A histidine near the end of a β-strand marked the site on the target, a protein serine/threonine phosphatase from Eubacteriales, of which the sequence shown may be a single domain. The starting design, a 65-residue minibinder, paired one of its own strands with that strand and laid its first helix alongside.

Target sequence: MRGFAKTDVGKAREMNQDYYYIPSSENDLQIYILADGMGGYNGGEIASRLATETTKNYIQNNFDKIEHEKEAILKLVKDAIEYANFVVYEESKKDENLQGMGTTLDVCFIYNNKIYIGHVRRQ

Starting binder sequence: DEEEEFDVDDYDDIEFIIEVLKLLRKNPDAYEEAKKILKKKFGDSADIEFEGDNLYIYLDLSEEQ

A model of the two together, with the target as the first chain:
């Protein structure tokens, strides 16, 4: 096995408290995500990973259910980010050591020569 | 490494946006400046919306028509 990377197929990686996602091929939805986690006791790692995966999954699971027009796609990106924020917040309440954890989140979705970006400064 | 294809013509605009977002990560208070920079660069091609602490950007890279 030339299997160089156990993450050779994986598209999400952790760097310190940073986490990111890139598409594996041009045939996948062109979703690019970067999250810079904040919070001690592994809170930063949890927040950045959870926000990234939640946002990605939300867009992937719902894109085919909306009109592929500006307003609907922008709303999809906004809804994905709001849901990820909710999920991170709810996770932070499960453990007092995670209180105050959060992440920045940058989401770039590219479709049909248009770019939809969400930039989030807090959890 | 470098994957494929974004269309090469669109790459400069994407790179410009990435640099603005990097600025915002280094300077969280600079998003009013970032908004001005994006509006100056893209004008009517960009729709920039502020919602709380979140910044949402729409950019149409298509030519006119």
């Amino acid at each position: 096995m030339r299997g160089f990377a156990k993450t050779d197929v994986g598209k999400a990686r952790e760097m310190n408290q940073d986490y990111y996602y890139i598409p594996s091929s041009e045939n996948d939805l062109q979703i690019y995500i970067l999250a810079d986690g904040m919070g001690g006791y592994n809170g930063g790692e949890i927040a950045s990973r959870l926000a990234t995966e939640t946002t990605k999954n939300y867009i992937q699971n719902n894109f085919d259910k909306i009109e592929h027009e500006k307003e609907a796609i922008l709303k999809l990106v906004k809804d994905a980010i709001e849901y990820a924020n909710f999920v991170v917040y709810e996770e932070s309440k499960k453990d007092e050591n995670l209180q105050g954890m959060g992440t920045t989140l940058d989401v770039c979705f590219i479709y049909n020569n248009k770019i939809y970006i969400g930039h989030v400064r807090r959890q | 490494d470098e994957e494929e294809e974004f269309d090469v013509d669109d790459y400069d605009d994407i790179e410009f946006i990435i640099e603005v977002l990097k600025l915002l990560r280094k300077n969280p208070d600079a998003y009013e400046e970032a908004k001005k920079i994006l509006k100056k660069k893209f004008g009517d091609s960009a729709d920039i919306e502020f919602e709380g602490d979140n910044l949402y950007i729409y950019l149409d890279l298509s030519e006119e028509q």

All structures and effects on binding described here were computed, and none was measured. Each variant was built on, and compared with, the best design up to that point, termed the reference.

The first variant combined F6→L, E51→R and I57→V. Binder F6 had no steady contact, E51 lay near the like-charged target E82, and I57 met target I117 through backbone and side chain. There was reason to expect weaker binding. L6 grazed the target, R51 lay near target K78, and V57 kept only the backbone hydrogen bond. One repulsion had apparently been exchanged for another while packing was lost.

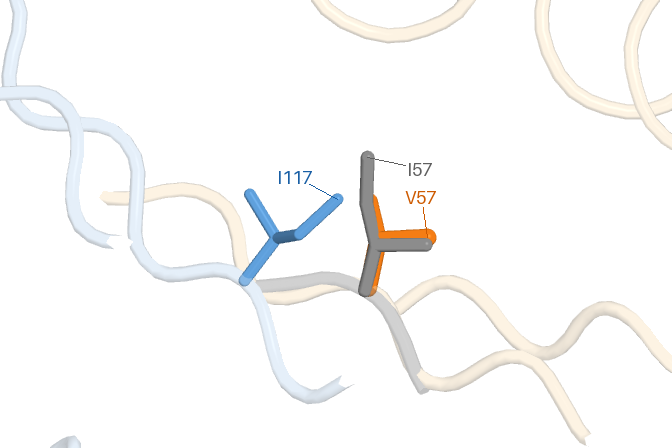
I57→V beside target I117, with the old side chain in gray, the new one in orange and target residues in blue. Only one of the repeated predictions is pictured each time, with dashes for its possible hydrogen bonds; the text goes by what most predictions agree on, which may be fewer bonds.

The second variant carried L24→E, E49→Q and E51→F. Binder L24 had rested on the histidine, target H119, while E49 formed a salt bridge with target K78 and E51 lay near target E82. According to the model, binding likely diminished. E24 bonded to target H119 and R121, and binder R25 gained hydrogen bonds, but Q49 offered K78 only a hydrogen bond, F51 made little contact and I57 lost its packing. The polar gains perhaps failed to repay these losses.

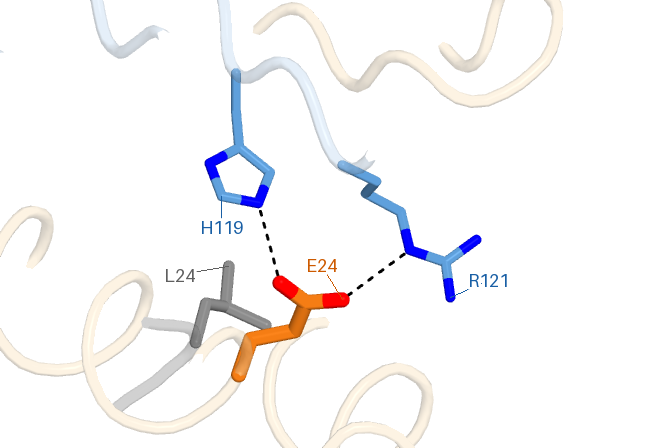
L24→E with target H119 and R121.

Variant 3 introduced Y31→A, L55→I and L59→V. Binder Y31 had leaned on target R121, while L55 and L59 paired with and lay against target H119 and I115, respectively. The binder ended up with better predicted binding and became the reference. A31 left the target, I55 retained its contacts, and V59 kept its backbone bond with less packing. The contacts did not explain the gain, although β-branched isoleucine and valine generally suit strands and may have steadied this one.

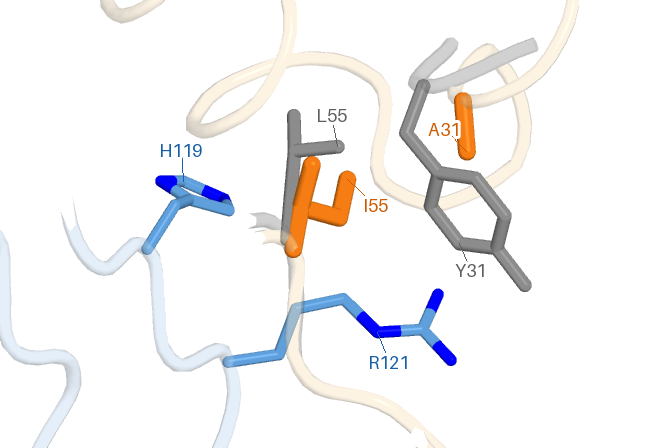
L55→I and Y31→A with target H119 and R121.

Variant 4 comprised I18→L, Y58→W and L61→M. Binder I18 had no regular partner, Y58 lay across target K70, K114 and Y116, and L61 touched target I115 while bonding to the backbone of N113. These mutations seemed to leave predicted affinity lower. L18 remained unengaged, W58 met the same residues, and M61 added packing against N113, so the contacts offered no evident cause.

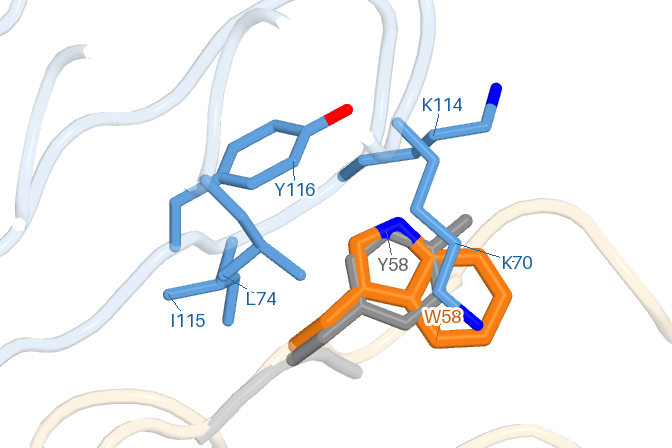
Y58→W among target K70, L74, K114, I115 and Y116.

In variant 5, the mutations were I14→E, E33→K and S62→K. Binder I14 had contacted target I115, E33 had no steady partner, and S62 skirted the target around N113. The binder bearing them was predicted to underperform the reference. E14 only brushed target I110, and the lysines added no firm contact. A carboxylate beside hydrophobic side chains was a plausible liability, since it sheds water without finding a partner.

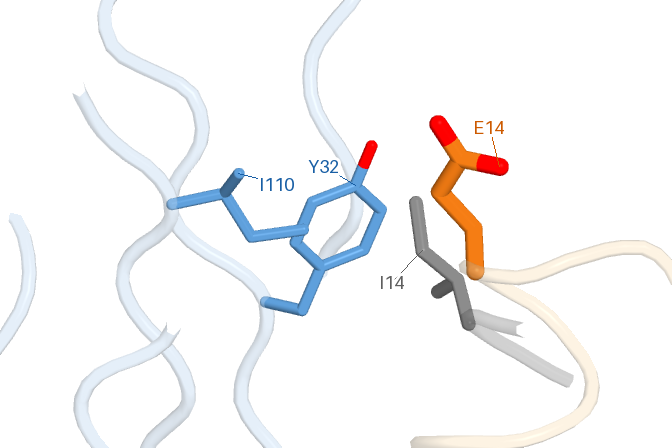
I14→E near target Y32 and I110, with the old binder laid onto the new pose.

Variant 6 brought together E2→K, D47→N and L61→Y. Binder E2 had lain against the like-charged target E26, D47 formed a salt bridge with target K70, and L61 met target N113 and I115. With these introduced, computed affinity fell. K2 and N47 made no lasting contact, whereas Y61 kept the backbone bond and lay against both neighbors. Losing the charge pair with K70 may have outweighed any relief of repulsion.

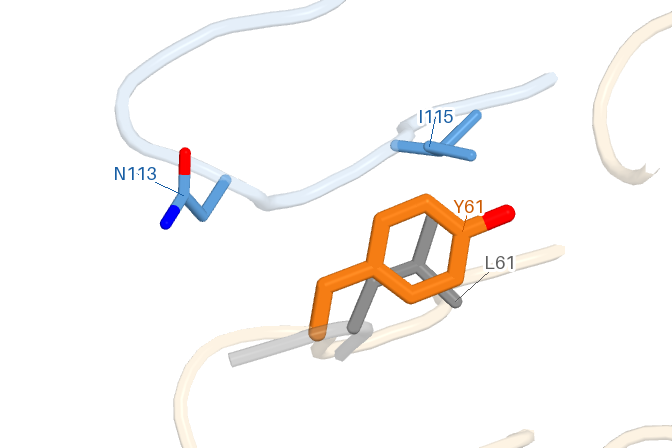
L61→Y with target N113 and I115.

Variant 7 contained E3→Q, P28→V and E51→R. Binder E3 was free of the target, P28 touched target R121 and bonded to it through the backbone, and E51, in this reference, formed a salt bridge with target K78. Weaker binding was to be expected. Q3 stayed free, V28 scarcely reached R121, and R51 placed a positive charge near K78. Turning attraction into repulsion probably contributed, as may the looser hold on R121.

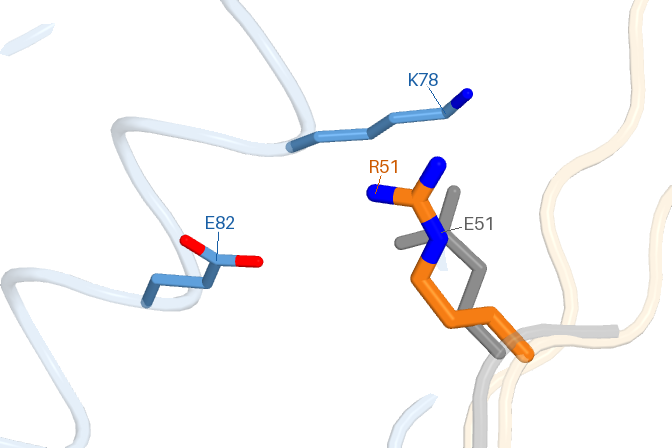
E51→R with target K78 and E82.

Variant 8 tested R25→Y, N54→D and D60→E. Binder R25 had formed salt bridges with target D36 and D106 and a hydrogen bond with T104, while N54 and D60 touched target V120 and K114, respectively. The model indicated that binding likely diminished greatly. The pose shifted and Y25 found no stable partner, although D54 and E60 kept their contacts. Removing a positive charge from an acidic pocket was the likeliest cause.

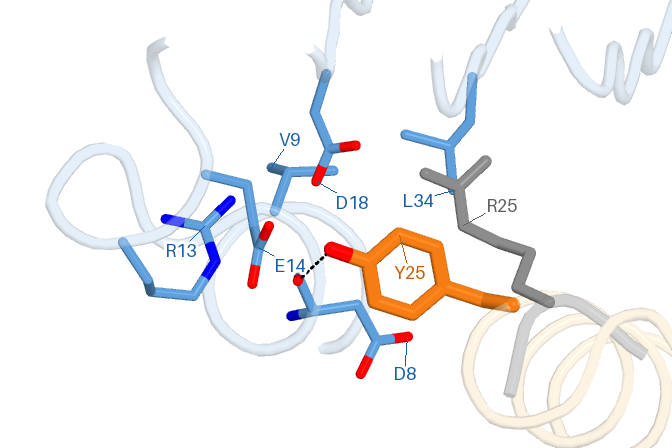
R25→Y near target D8, D18 and L34, with the old binder laid onto the new pose.

Variant 9 combined E3→Y, E51→D and L61→H, at a free binder position, the partner of target K78 and the neighbor of target N113 and I115, respectively. This binder ended up binding worse in the prediction. Y3 and D51 had no steady contact, and H61 retained only its backbone bond. Aspartate was presumably too short to reach K78, and the more polar histidine may have suited I115 poorly.

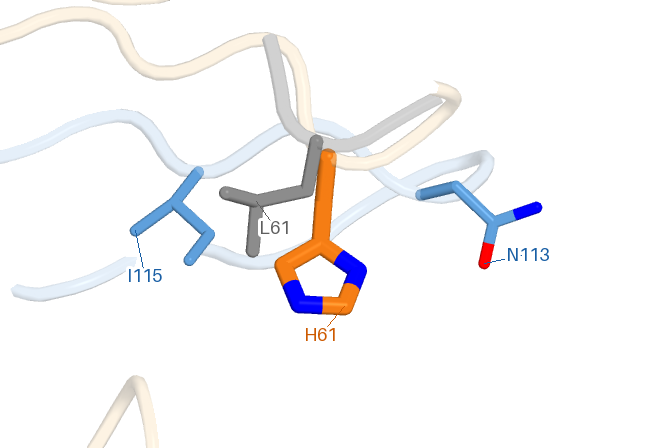
L61→H with target N113 and I115.

Variant 10 carried I17→T, D53→E and Y56→R. Binder I17 had lightly touched target I115 and I117, D53 had grazed target H119 and R121, and Y56 lay over target K78 and G118. Predicted affinity appeared far lower. The binder could not be placed reliably, so no new contacts could be assigned. Arginine beside K78 might have brought repulsion in place of aromatic packing, and threonine made the helix face more polar.

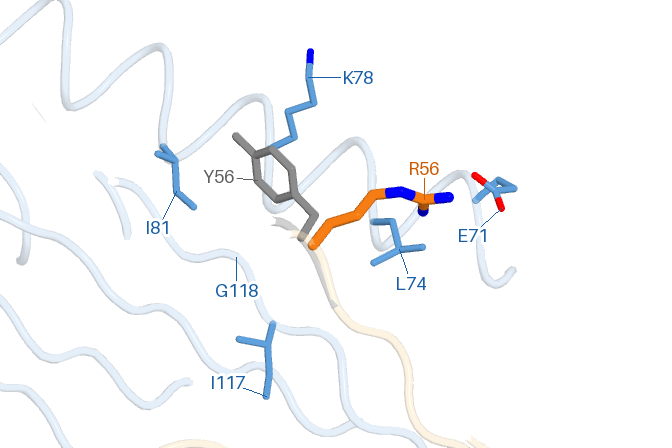
Y56→R with target L74, K78, I81 and G118.

Variant 11 introduced I17→V, I18→L and Y58→W. Binder I17 had grazed target I115 and I117, I18 was unengaged, and Y58 covered target K70, K114 and Y116. The resulting binder was predicted to outperform the reference and replaced it. V17 remained in light contact, L18 reached target F4, W58 extended to target L74, and binder L21 and R25 settled against target D106. Variant 4 had shared I18→L and Y58→W, so the difference lay in adding I17→V, retaining L61, or both. The smaller valine may have let the helix seat more closely.

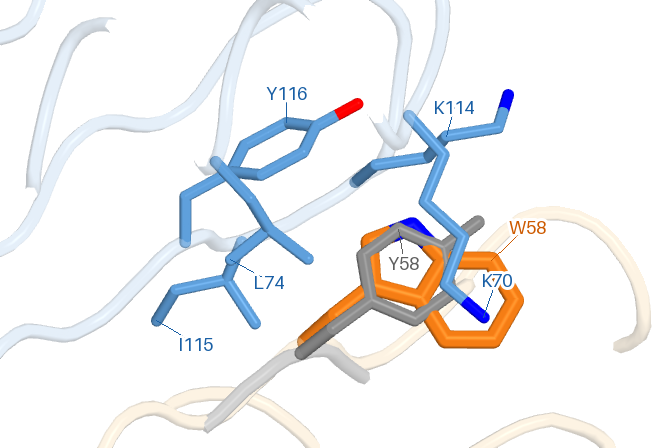
Y58→W among target K70, L74, K114, I115 and Y116.

Variant 12 comprised D10→G, A30→S and Y56→W. Binder D10 had brushed target N113, A30 had no partner, and Y56 rested on target K78 and G118. With these in place, modelled affinity fell sharply. G10 and S30 made no steady contact, W56 additionally reached target I81, and binder R25 lost its packing against target D106. The larger ring may have disturbed the fit, or glycine may have loosened the first helix.

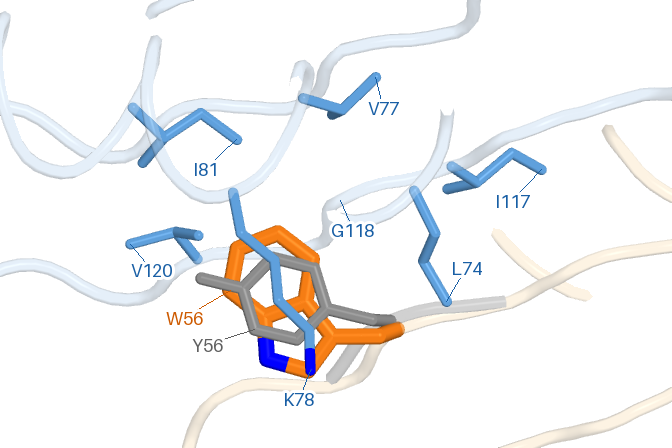
Y56→W with target K78, I81 and G118.

In variant 13, the mutations were I14→E, D44→P and S62→D. Binder I14 now lay against target M1, D44 was free, and S62 grazed target N113. There was reason to expect much weaker binding. D62 bonded to target N113 and K114 and P44 stayed free, but E14 only skimmed target I110 and I115, and binder L18 and W58 lost target F4 and L74, respectively. As in variant 5, charge at position 14 seemed ill suited to its hydrophobic surroundings.

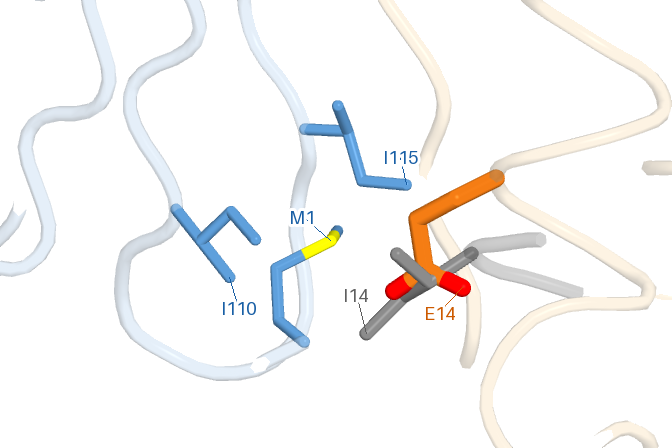
I14→E with target M1, I110 and I115.

Variant 14 brought together K26→R, L61→M and S62→D. Binder K26 had no steady partner, L61 bonded to and lay against target N113, and S62 lightly touched the same residue. By the model's account, binding likely diminished severely. M61 added target I115, while R26 and D62 gained nothing. Elsewhere, binder L24, D47 and N54 lost interactions with target H119, K70 and V120, respectively, suggesting a less favorable seating that the local contacts did not explain.

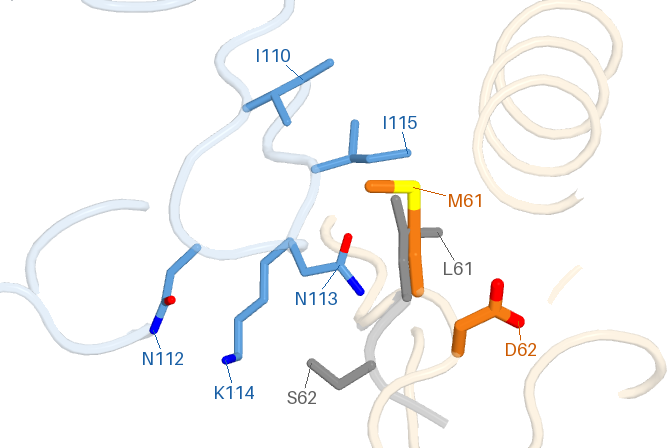
L61→M and S62→D with target N113, K114 and I115.

Variant 15 contained E5→L, L18→F and L24→G. Binder E5 was free, L18 touched target F4, and L24 covered target H119. The binder ended up with far poorer predicted binding. L5 stayed free and F18 spread onto target L34, D106 and C108, but the pose shifted, G24 left H119, and binder L21, R25 and P28 lost packing. The bulky ring may have displaced a helix already weakened by glycine.

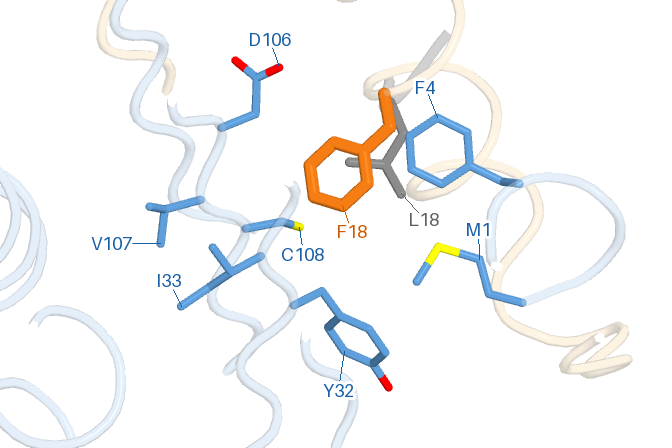
L18→F near target F4, D106 and C108, with the old binder laid onto the new pose.

Variant 16 tested E2→I, D53→M and L61→V. Binder E2 was by now unengaged, D53 grazed target H119 and R121, and L61 met target N113. These mutations seemed to leave computed affinity much lower. I2, M53 and V61 gained target I22, R121 and I115, respectively, yet the pose moved and the contacts with target F4 and L74 and the salt bridge to K70 disappeared. Peripheral gains had possibly come at the expense of the central fit.

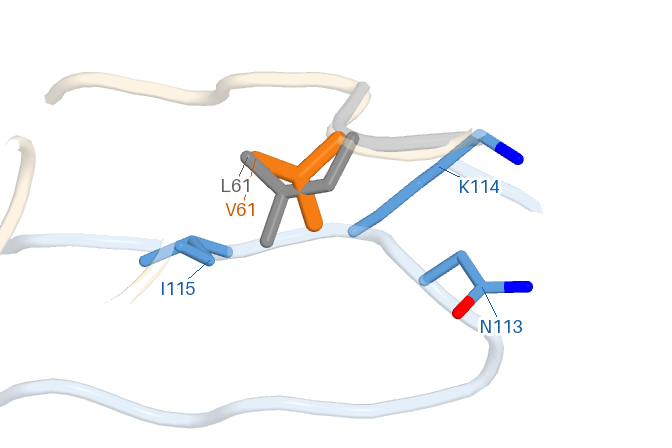
L61→V with target N113, K114 and I115.

Variant 17 combined K22→R, D53→T and Q65→K. Binder K22 had lightly touched target T7, D53 skirted target H119 and R121, and Q65 was free. The binder bearing them was predicted to perform much like the reference, which was retained. R22 formed a salt bridge with target D8, bonded to the backbone of G3 and lay against T7, while T53 met R121 and K65 stayed free. Such contacts may have repaid little more than the cost of immobilizing and desolvating the side chains.

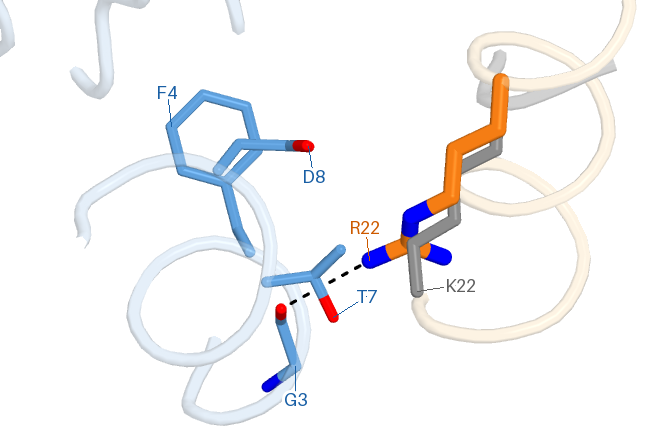
K22→R with target G3, F4, T7 and D8.

Variant 18 carried I14→V, R25→K and I55→K. Binder I14 had touched target M1, R25 bridged target D8 and D106 while lying against L34, and I55 paired with target H119. With these introduced, predicted affinity dropped steeply. V14 only grazed target I115, K25 turned to target D36, and K55 kept its contacts. The pose shifted, losing interactions with target F4, K70 and L74. Lysine perhaps could not span the acidic pocket as the broad guanidinium of arginine had.

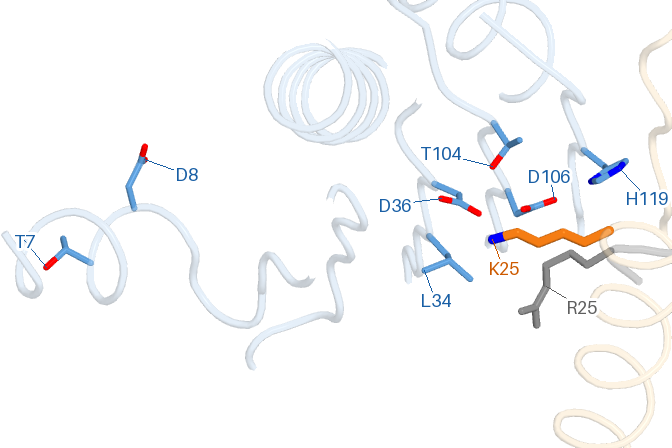
R25→K with target D8, L34, D36 and D106.

Variant 11 was therefore the best design, with a confidently modelled interface and far better predicted binding than the starting design. It carried Y31→A, L55→I and L59→V from variant 3, together with I17→V, I18→L and Y58→W.

Final binder sequence: DEEEEFDVDDYDDIEFVLEVLKLLRKNPDAAEEAKKILKKKFGDSADIEFEGDNIYIWVDLSEEQ

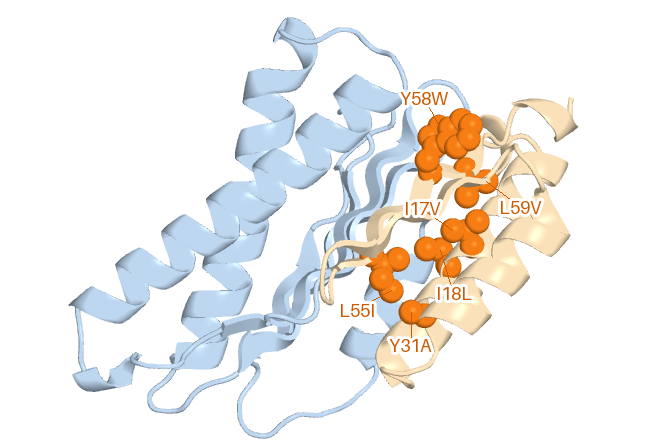
The final complex, with the target in pale blue, the binder in pale orange and side chains that differ from the start as orange spheres.

Because mutations always came in groups, preferences at single positions remained inferences. The predictions favored a binder strand with β-branched hydrophobic residues at 55, 57 and 59, paired with target H119, I117 and I115, followed by leucine at 61 bonded to the backbone of target N113. On the opposite face of that strand, they favored tyrosine at 56 over target K78 and G118, and an aromatic at 58 across target K70, K114 and Y116, with tryptophan also reaching L74. Binder D47 and E51 supplied the negative charges for target K70 and K78. Along the helix, the predictions favored aliphatic side chains at 14, 17, 18, 21 and 24, facing a surface running from target M1 and F4 to I117 and H119, and arginine at 25 for the pocket of target D8 and D106.

The changes to avoid, on the same computed evidence, were replacing binder R25, Y56 or L61, reversing, removing or shortening the acid at 51, neutralizing D47, placing glutamate at 14 or 24, and introducing glycine or extra bulk into the helix. Additional contacts at the margins brought no predicted benefit, and the target appeared to reward a binder that kept both strand and helix seated.